# Reading an antibody interface on a Flavobacteriales DUF4286 protein

The surface in question is a stretch of helices beside a strand, with loops at one end. It mixes greasy patches with acidic and polar residues, so a binder has to satisfy both. The target is a DUF4286 family protein from Flavobacteriales, and the binder is an antibody Fv, a heavy variable domain paired with a light one. Every effect reported here rests on an interface score from a structure prediction model, so structures and outcomes alike are computed, not measured.

Target sequence: MAILSITFHTEEHKINDWNSFLEEELLEIIKNFSRKYIISEVESEMLSEGKNTNVLLFFDNQSDRIYFLENELPHISNKIFDKFSESVLIFNTFLNKIESNI

Starting binder, heavy then light chain: VH: EVKLVESGGGLVQPGGSLKLSCATSGFDLKKSLLYWVRQNSEKRLEWVAFILPINDSTFYADIVKGRFTISRDNAKNTLYLQMSRLKSEDTAMYYCTRARLLFFLGPNPVGPITDWGQGTLVTVSA VL: DIQMTQTTSSLSASLGDRVTISCRASQDIIKLLNWYQQKPDGTVKLLIFYATSLQSGVPSRFSGSGSGTDYSLTISNLEQEDIATYFCQQVFSQSPTFGGGTKLEIL

Predicted structure:
């Protein structure tokens, strides 16, 4: 199982706009991928400012994850840039499952 | 309108120093992914250094590491490249550039350079 | 460092031709590749990003293709203003290297 961790870092003054975008647009985009996912708010004690939203996307294999990065992520990234410019930064990390009990 | 205007190039002897400046306007310098890119006499483009928007982390090409320092003064809307211990192979046209930061892949910023200055010529010659 | 190779350093073609410029990476860069145009006066502009995405304001006769290690820029219906040198660049790694460039001349 391959995992893509996507973290959206939102500047303080854009948090309300981001929360609206998340509820109204981003959730629908993620649901339409037909993949297992977890969307979480990151506890902000690790950052001095702003808000972090994390999305874990689960893939059957590394090839499906690469396909998503090549073909879907650019469109999502462009959409966010059009609305927020540099006020939302997007961080992607490749994770591979070692073990889980749930 | 996005503008990037380099200055500070010139003729310098090997071992010398030079500080390049890039005056910027039309965008928020503080929030931008910025590169110095150079073009040598063989017309090869080489990235030199870049600075991230989020924590001012700086990165350098191996050939300039330890000799060059990228920095910015957000209050003056100016990007800098301090060059030291200059060598003949540092002779190039130096471009100040702004990239569209689309996302990070691991530690790597991803996005194209969308804005290029006109360049400033640095000549290192005995 | 990831090496970017443009084996054709100079190319001549006629107006109206279809031209393909190749770029090869020393490893898989997962389409994280940009194409730039440098005019004879030295000005540089972005043409293609993500290997295939056309930058806003760039004519549709420009297109990008490829995956893995092999990428191409295609110019259909060549025009006089397309006289330039074309560079690829990878942005997969922290060392975003450029290809050596392909100079296009029109006969």
């Amino acid at each position: 199982m391959a995992i893509l961790s996507i973290t959206f870092h939102t500047e303080e003054h854009k948090i309300n706009d981001w929360n609206s975008f998340l509820e109204e647009e981003l959730l629908e985009i993620i649901k339409n991928f037909s993949r297992k996912y977890i969307i979480s708010e990151v506890e902000s004690e690790m950052l001095s400012e702003g808000k972090n939203t994390n999305v874990l996307l689960f893939f059957d294999n590394q090839s499906d994850r690469i396909y998503f990065l090549e073909n879907e992520l650019p469109h999502i990234s462009n959409k966010i840039f059009d609305k927020f410019s540099e006020s939302v930064l997007i961080f992607n990390t490749f994770l591979n499952k070692i073990e889980s009990n749930i | 309108e996005v503008k990037l205007v380099e200055s500070g190039g010139g003729l310098v002897q090997p071992g010398g120093s030079l500080k390049l400046s890039c005056a910027t306007s039309g965008f928020d310098l503080k929030k931008s992914l910025l590169y110095w890119v150079r073009q040598n006499s063989e017309k090869r483009l080489e990235w030199v250094a870049f600075i991230l928007p989020i924590n001012d982390s700086t990165f350098y090409a191996d050939i300039v590491k330890g000799r060059f320092t990228i920095s910015r003064d957000n209050a003056k809307n100016t990007l800098y490249l301090q060059m030291s211990r200059l060598k003949s192979e540092d002779t190039a046209m130096y471009y100040c550039t702004r990239a569209r930061l689309l996302f990070f892949l691991g530690p790597n910023p991803v996005g194209p350079i969308t804005d290029w200055g006109q360049g400033t010529l640095v000549t290192v010659s005995a | 460092d990831i090496q970017m190779t443009q084996t054709t350093s100079s190319l001549s073609a006629s107006l109206g031709d279809r031209v393909t410029i190749s770029c090869r990476a020393s490893q898989d860069i997962i389409k994280l590749l940009n194409w730039y145009q440098q005019k004879p006066d030295g000005t540089v502009k972005l043409l293609i990003f993500y290997a295939t995405s056309l930058q806003s304001g760039v004519p549709s006769r420009f297109s990008g293709s490829g995956s893995g290690t092999d990428y191409s820029l295609t110019i259909s219906n060549l025009e006089q203003e397309d006289i330039a040198t074309y560079f690829c660049q990878q942005v997969f790694s922290q060392s975003p290297t450029f290809g050596g460039g392909t100079k296009l001349e029109i006969l």

Binder residues carry the prefix H: or L:, and residues without a prefix belong to the target. Numbers run sequentially along each chain and do not follow an antibody numbering scheme.

In the starting model, the third heavy-chain loop (CDR-H3) lay along the target's strand. The backbone of H:F104 paired with I90 and N92, and that of H:G106 with N92. H:F103 rested against L73, S77 and I90, and H:L105 against L69 and F94. At the loop end, H:K31 formed a salt bridge with E11 and H:R98 one with E86. The light chain covered the helices, with L:I30 against I66, L69 and E70, and L:Y50 against P74.

Each design below was compared with the best one so far, called the reference.

## Design 1: H:F104M + L:I30K + L:K31N

H:F104M + L:I30K + L:K31N likely disfavors complex formation, and the predicted loss was large. In the reference, H:F104 in CDR-H3 covered F91 as well as pairing with the strand. In CDR-L1, L:I30 sat on I66, L69 and E70, beside L:K31 on E70. The model gave no trustworthy arrangement for the new residues, so the loss cannot be divided among the three. The starting design remained the reference.

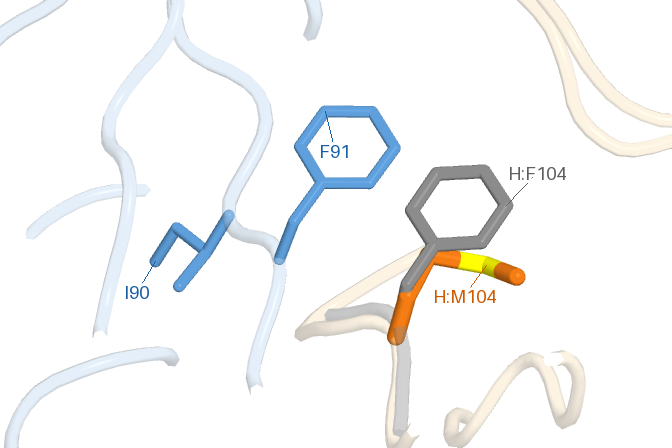
Close-up of H:F104M near the target's I90 and F91, with the old side chain in gray, the new one in orange and the target's residues in blue. Here and below, any dashes link polar atoms that lie close in one sampled model; some don't hold up in repeat predictions, and the text doesn't count them.

## Design 2: H:L52D

If I had to sum up the predicted effect of H:L52D in a word, it'd be worse, and by a wide margin. H:L52 in CDR-H2 had no steady contact with the target, and neither did the aspartate. Its neighbor H:I54, however, lost its contact with L89. Putting a negative charge in place of a greasy side chain may have disturbed the loop from within. The reference was unchanged.

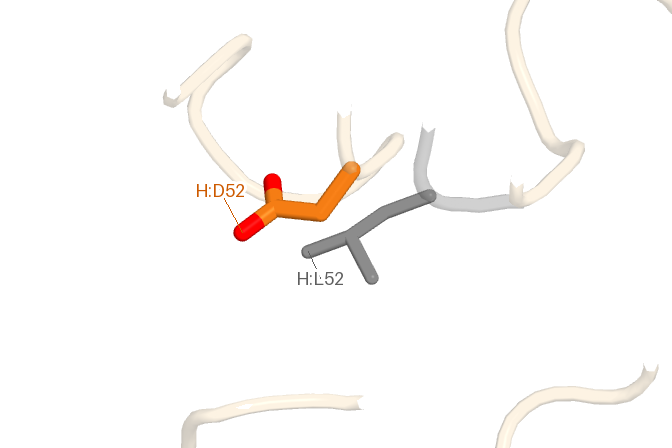
Close-up of H:L52D, with no target residue close enough to be drawn.

## Design 3: H:F103V + H:T114V + L:Q55E

Here's the takeaway for H:F103V + H:T114V + L:Q55E: predicted binding deteriorates badly. H:F103 in CDR-H3 had filled the space between L73, S77 and I90. H:T114, late in the same loop, and L:Q55 in CDR-L2 had no steady contact. Valine is smaller than phenylalanine and has no ring, which may have left that space underfilled. With no dependable pose and three mutations at once, this stays a guess. The reference did not change.

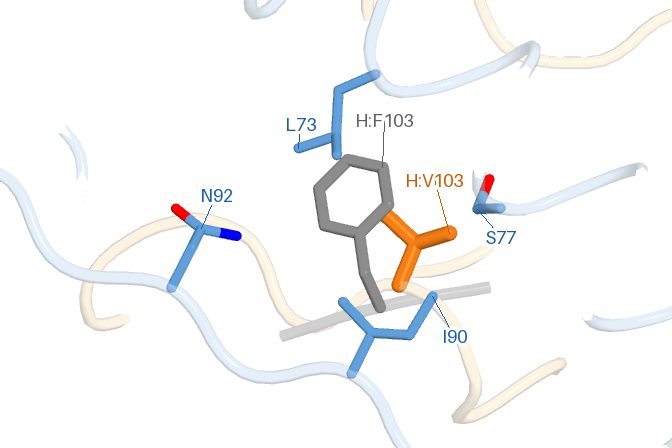
Close-up of H:F103V near the target's L73, S77, I90 and N92.

## Design 4: L:Q55E

Relative to the reference, L:Q55E on its own makes the binder a better predicted binder of the target. This mutation was also part of the previous design, and here it was isolated. Neither the glutamine nor the glutamate in CDR-L2 had a steady target contact, so the contacts do not explain the gain. The result does suggest that the previous loss came from the heavy-chain mutations, at least in the main. L:Q55E was carried forward into a new reference.

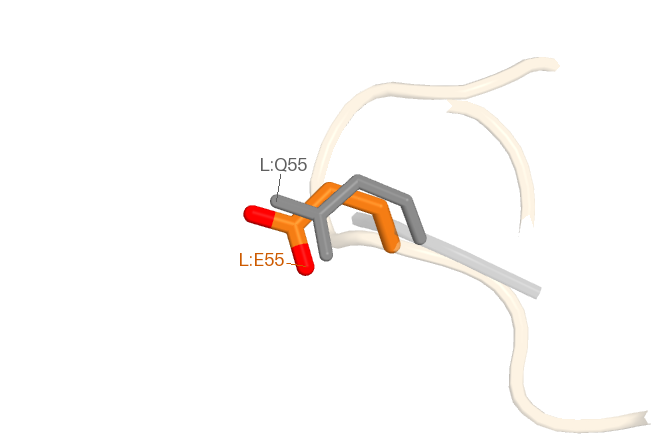
Close-up of L:Q55E, with no target residue close enough to be drawn.

## Design 5: H:L101M

The binder bearing H:L101M is predicted to stick to the target far worse than the reference. H:L101 in CDR-H3 had only grazed F81 and L89, whereas the methionine settled more firmly against L89. Both side chains are greasy, so a closer contact might have looked helpful. But the binder's whole placement shifted, and the local contact does not account for the size of the loss. The reference kept its leucine.

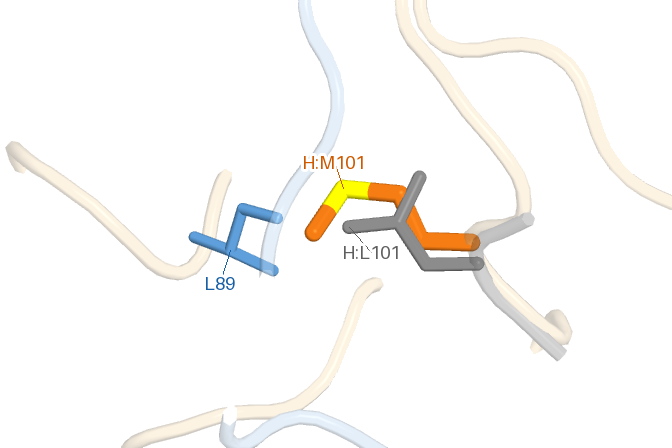
Close-up of H:L101M near the target's L89.

## Design 6: L:S53M

If L:S53M is made, the binder is predicted to bind the target better. The serine in CDR-L2 had no steady contact. The methionine reached P74, H75 and N78 on the target's helix. A plausible reason is size: methionine is longer and greasier than serine, and could cover surface that serine left open. L:S53M joined L:Q55E in the new reference.

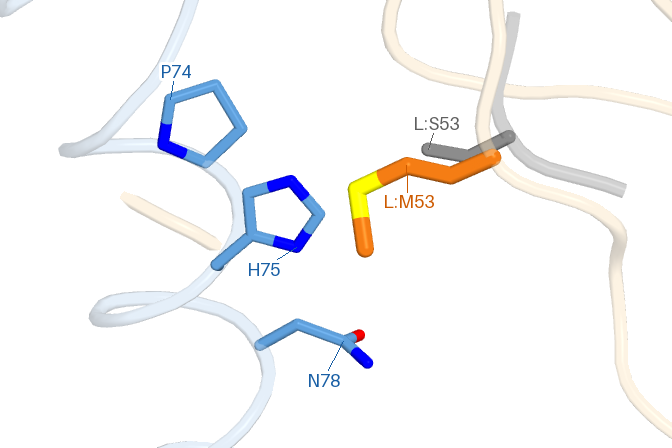
Close-up of L:S53M near the target's P74, H75 and N78.

## Design 7: H:G111S

H:G111S likely disfavors complex formation, by a plain margin. This glycine sits late in CDR-H3, away from the target, and neither it nor the serine had a steady contact. No other contact was seen to change, so the interface offers no explanation. The mutation was dropped.

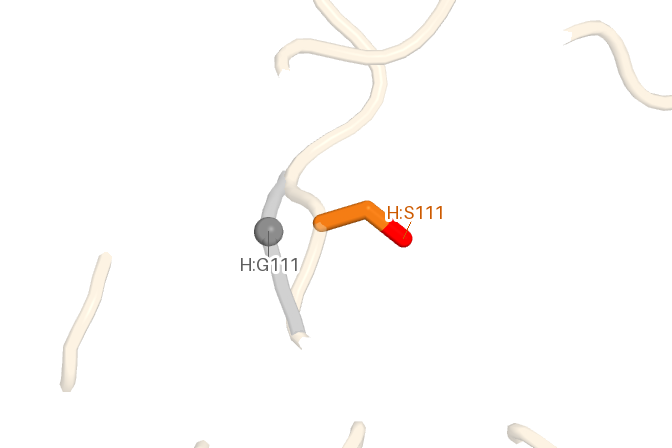
Close-up of H:G111S, with no target residue close enough to be drawn.

## Design 8: H:P112V + L:T52K + L:E55Q

If I had to sum up the predicted effect of H:P112V + L:T52K + L:E55Q in a word, it'd be better. The last mutation returned L:55 to its original glutamine. Neither H:112 nor L:55 had a steady contact before or after, and the new L:K52 in CDR-L2 only brushed N71.

The larger changes were elsewhere. H:R100 gained a hydrogen bond to N78 and L:Y50 one to S77, while the backbone of H:L102 also bonded to S77. In exchange, H:L102 left F81, H:F103 left S77 and L:M53 left N78. The added polar contacts may have helped, but no single mutation can be credited. All three were carried forward, with L:S53M retained.

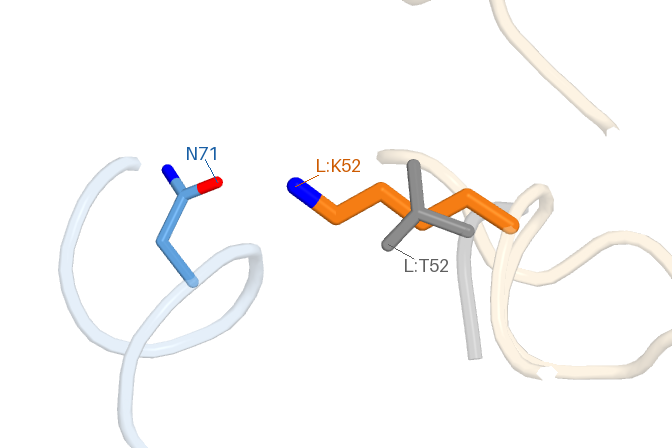
Close-up of L:T52K near the target's N71.

## Design 9: H:G106N

Here's the takeaway for H:G106N: predicted binding deteriorates. H:G106 in CDR-H3 paired with N92 through its backbone, and the asparagine kept that pairing. The loss therefore did not come from a broken backbone bond. Perhaps the extra bulk of the side chain was unwelcome so close to the strand. The reference kept the glycine.

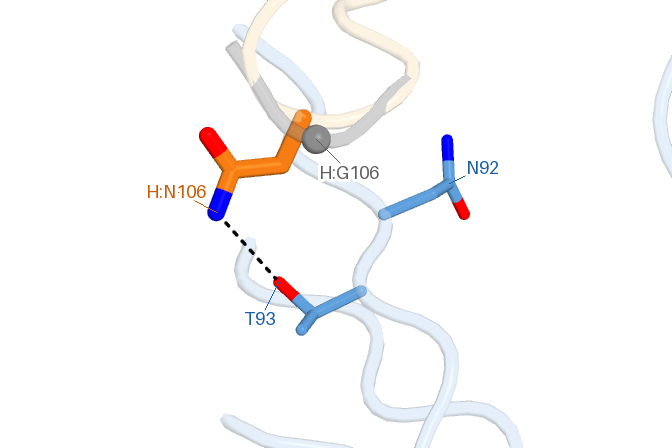
Close-up of H:G106N near the target's N92 and T93.

## Design 10: H:K31R + H:L105F + L:K52Y

Relative to the reference, H:K31R + H:L105F + L:K52Y makes the binder a poorer predicted binder of the target. Yet contacts were added. H:R31 in CDR-H1 kept the salt bridge with E11 and its side chain bonded to the backbone of E86. H:F105 touched L69 as well as F94, and the side chain of L:Y52 bonded to the backbone of E70. L:Y50, however, gave up its bond to S77 for one to the backbone of L69. The contacts do not explain the loss, and no mutation can be singled out. The reference stood.

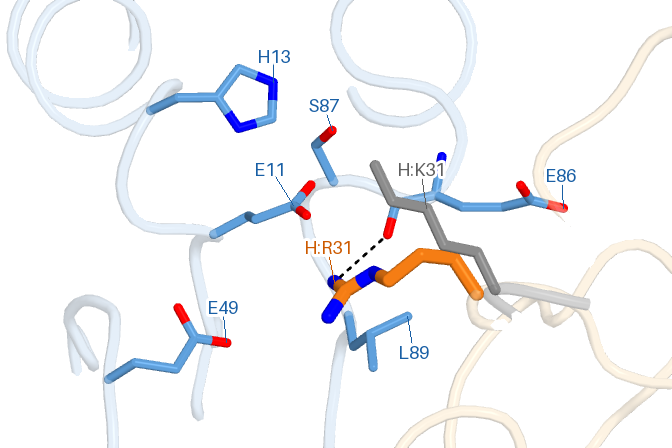
Close-up of H:K31R near the target's E11, H13, E49, E86, S87 and L89.

## Design 11: H:K31R + H:L102T + L:F49L

The binder bearing H:K31R + H:L102T + L:F49L is predicted to stick to the target far worse than the reference. H:R31 again held E11 and the backbone of E86. H:T102 in CDR-H3 lost the backbone bond to S77 and merely skimmed S77 and I90. L:F49, a framework residue, had rested against N78, but the leucine made no steady contact. L:Y50 also lost its bond to S77. Fewer anchors on the helix may be part of the reason, though the mutations cannot be separated. None was kept.

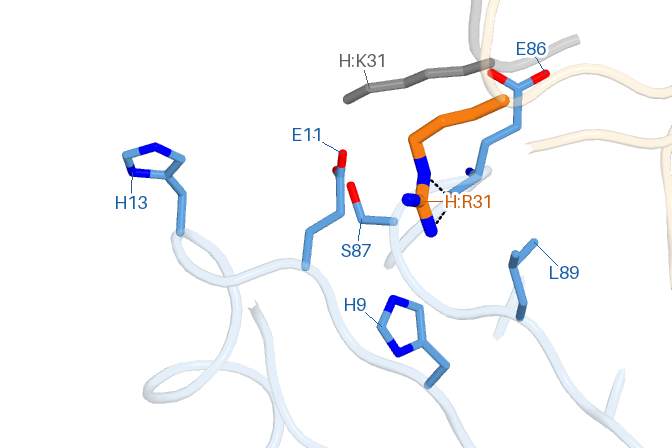
Close-up of H:K31R near the target's H9, E11, H13, E86, S87 and L89.

## Design 12: H:L105A

If H:L105A is made, the binder is predicted to bind the target far worse. This design tested H:105 alone. The leucine in CDR-H3 had sat against F94, and the alanine only just reached N92. H:F104 lost a backbone bond to N92, H:K31 moved off E86, and L:Y50 swapped S77 for the backbone of L69. Alanine is probably too small to fill the leucine's place. The leucine stayed in the reference.

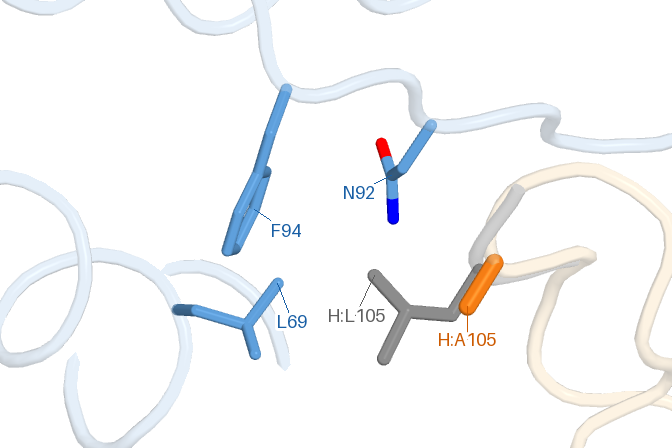
Close-up of H:L105A near the target's L69, N92 and F94.

## Design 13: H:K31R + H:R100E + H:F103W

H:K31R + H:R100E + H:F103W likely disfavors complex formation, and strongly. In the reference, H:K31 bridged to E11, H:R100 bonded to N78 and lay along F81, and H:F103 filled the space by L73 and I90. H:R100E reverses a charge, and H:F103W enlarges an aromatic side chain. The model gave no reliable placement for any of the new residues, so the cause remains open. The reference was unchanged.

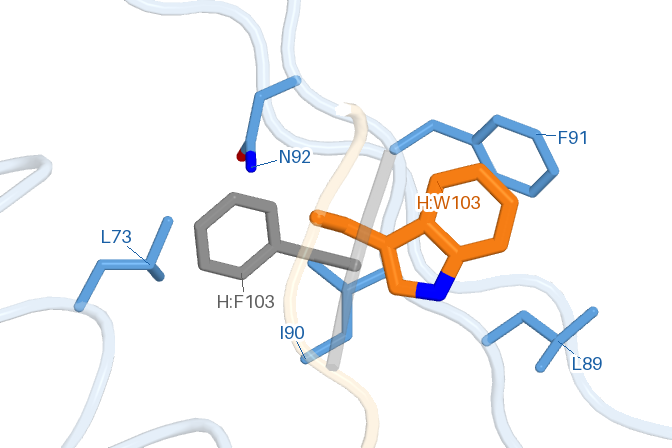
Close-up of H:F103W near the target's L73, L89, I90, F91 and N92.

## Design 14: H:L105M

If I had to sum up the predicted effect of H:L105M in a word, it'd be worse, though less severely than with alanine. Again H:105 was tested alone. The methionine touched L69, N92 and F94, where the leucine had touched only F94. More contact did not mean a better prediction; leucine's compact shape may simply suit this spot better than a longer, more flexible chain. The leucine was retained.

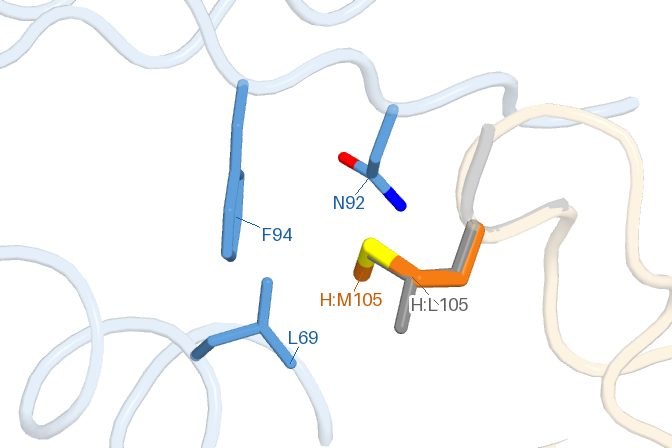
Close-up of H:L105M near the target's L69, N92 and F94.

## Design 15: H:L101F + H:L105V + L:Y50N

Here's the takeaway for H:L101F + H:L105V + L:Y50N: predicted binding deteriorates sharply. H:F101 lay more firmly on L89, but H:V105 lost F94 and only skirted L69 and N92. L:N50 stayed against P74 without the tyrosine's bond to S77. Valine's smaller size may have contributed, but the three effects cannot be untangled. The reference was kept.

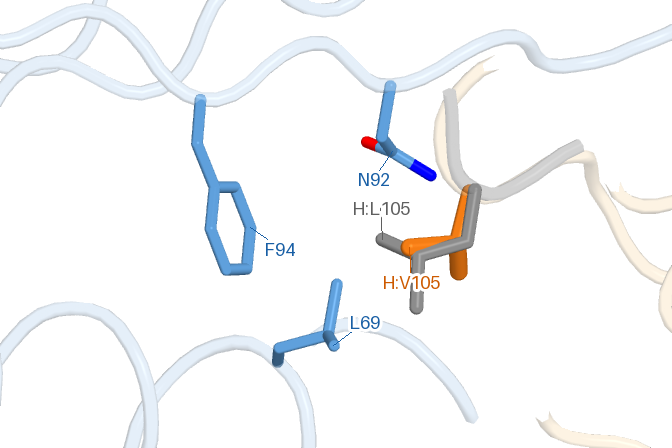
Close-up of H:L105V near the target's L69, N92 and F94.

## Design 16: L:I30V

Relative to the reference, L:I30V makes the binder an equivalent predicted binder of the target. The isoleucine in CDR-L1 touched I66, L69 and E70, and the valine kept the last two. H:K31 also moved off E86. Valine is slightly smaller but just as nonpolar, which probably explains the tolerance. With no gain, the isoleucine stayed.

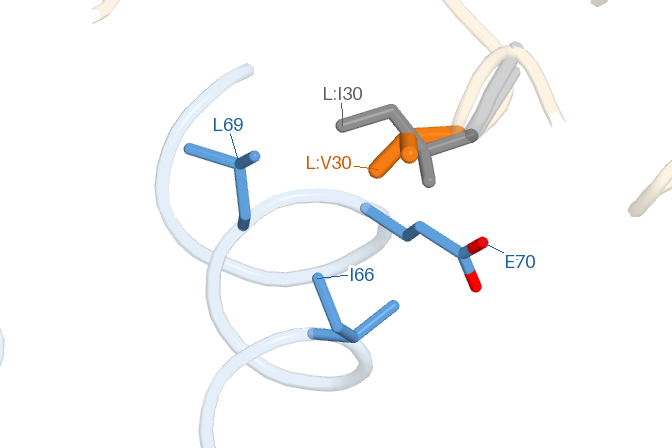
Close-up of L:I30V near the target's I66, L69 and E70.

## Design 17: L:I30D

The binder bearing L:I30D is predicted to stick to the target far worse than the reference. The aspartate kept I66 but lost L69, and it placed a negative charge near the negative E70. L:Y50 also lost its bond to S77. Repulsion from E70, in a spot that had held a greasy side chain, is the likeliest reason. The isoleucine stayed in place.

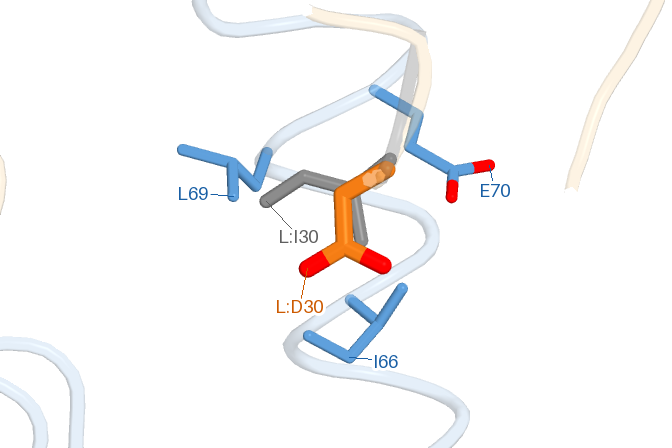
Close-up of L:I30D near the target's I66, L69 and E70.

## Design 18: L:M53D

If L:M53D is made, the binder is predicted to bind the target equally well. The methionine had lain against P74 and H75, and the aspartate instead formed a hydrogen bond to N78. One polar contact may have made up for the lost greasy ones. The methionine was retained.

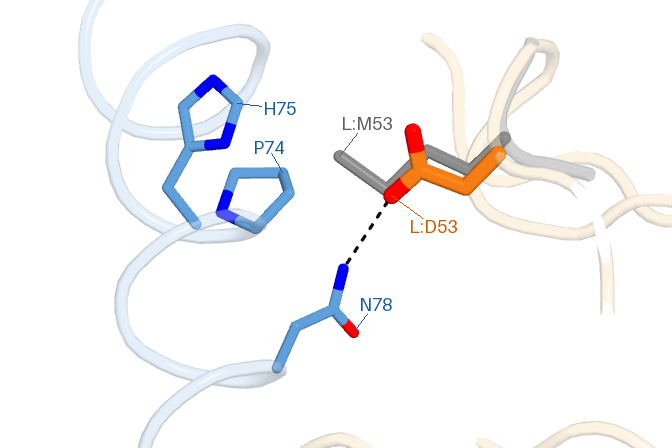
Close-up of L:M53D near the target's P74, H75 and N78.

## The final design

The best design was therefore the reference set at design 8. It differs from the start by H:P112V + L:T52K + L:S53M, and its predicted binding is far better than the start's, with a confidently modelled interface.

Final binder, heavy then light chain: VH: EVKLVESGGGLVQPGGSLKLSCATSGFDLKKSLLYWVRQNSEKRLEWVAFILPINDSTFYADIVKGRFTISRDNAKNTLYLQMSRLKSEDTAMYYCTRARLLFFLGPNPVGVITDWGQGTLVTVSA VL: DIQMTQTTSSLSASLGDRVTISCRASQDIIKLLNWYQQKPDGTVKLLIFYAKMLQSGVPSRFSGSGSGTDYSLTISNLEQEDIATYFCQQVFSQSPTFGGGTKLEIL

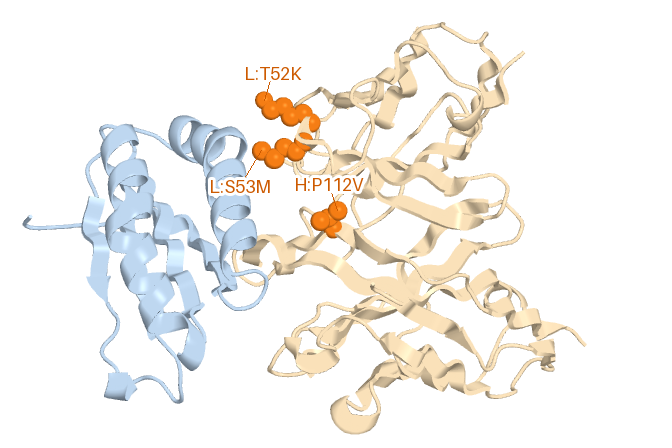
The whole final complex, with the target in pale blue, the binder in pale orange and the side chains that differ from the start as orange spheres.

## What this target wants from a binder

Along the strand from L89 to F94, the predictions favor a CDR-H3 that pairs through its backbone with I90 and N92. Leucine is the clear choice at H:105. Alanine and methionine each did worse alone, and phenylalanine and valine appeared only in losing combinations. Glycine is favored at H:106. Phenylalanine at H:103 and H:104 suits the greasy surface around L73, I90 and F91, but its replacements were never tested alone.

At the loop end, acidic E11 and E86 call for positive charge, supplied by H:K31 and H:R98. Arginine at H:31 kept the salt bridge to E11 wherever a pose was available, but it was never isolated.

On the helices, L:30 should be nonpolar: isoleucine and valine were equivalent, while aspartate near E70 is one to avoid. L:Y50 offers a ring against P74 and a bond to S77. At L:53, methionine improved on serine, and aspartate matched methionine, so reaching P74, H75 or N78 seems to matter more than one particular chemistry.

Residues without steady contacts matter too. The predictions disfavor aspartate at H:52 and serine at H:111, and even methionine at H:101, where leucine barely met the target. L:55 is unsettled, since glutamate helped alone but glutamine returned in a combination that also improved. Above all, a longer list of contacts did not guarantee a better prediction.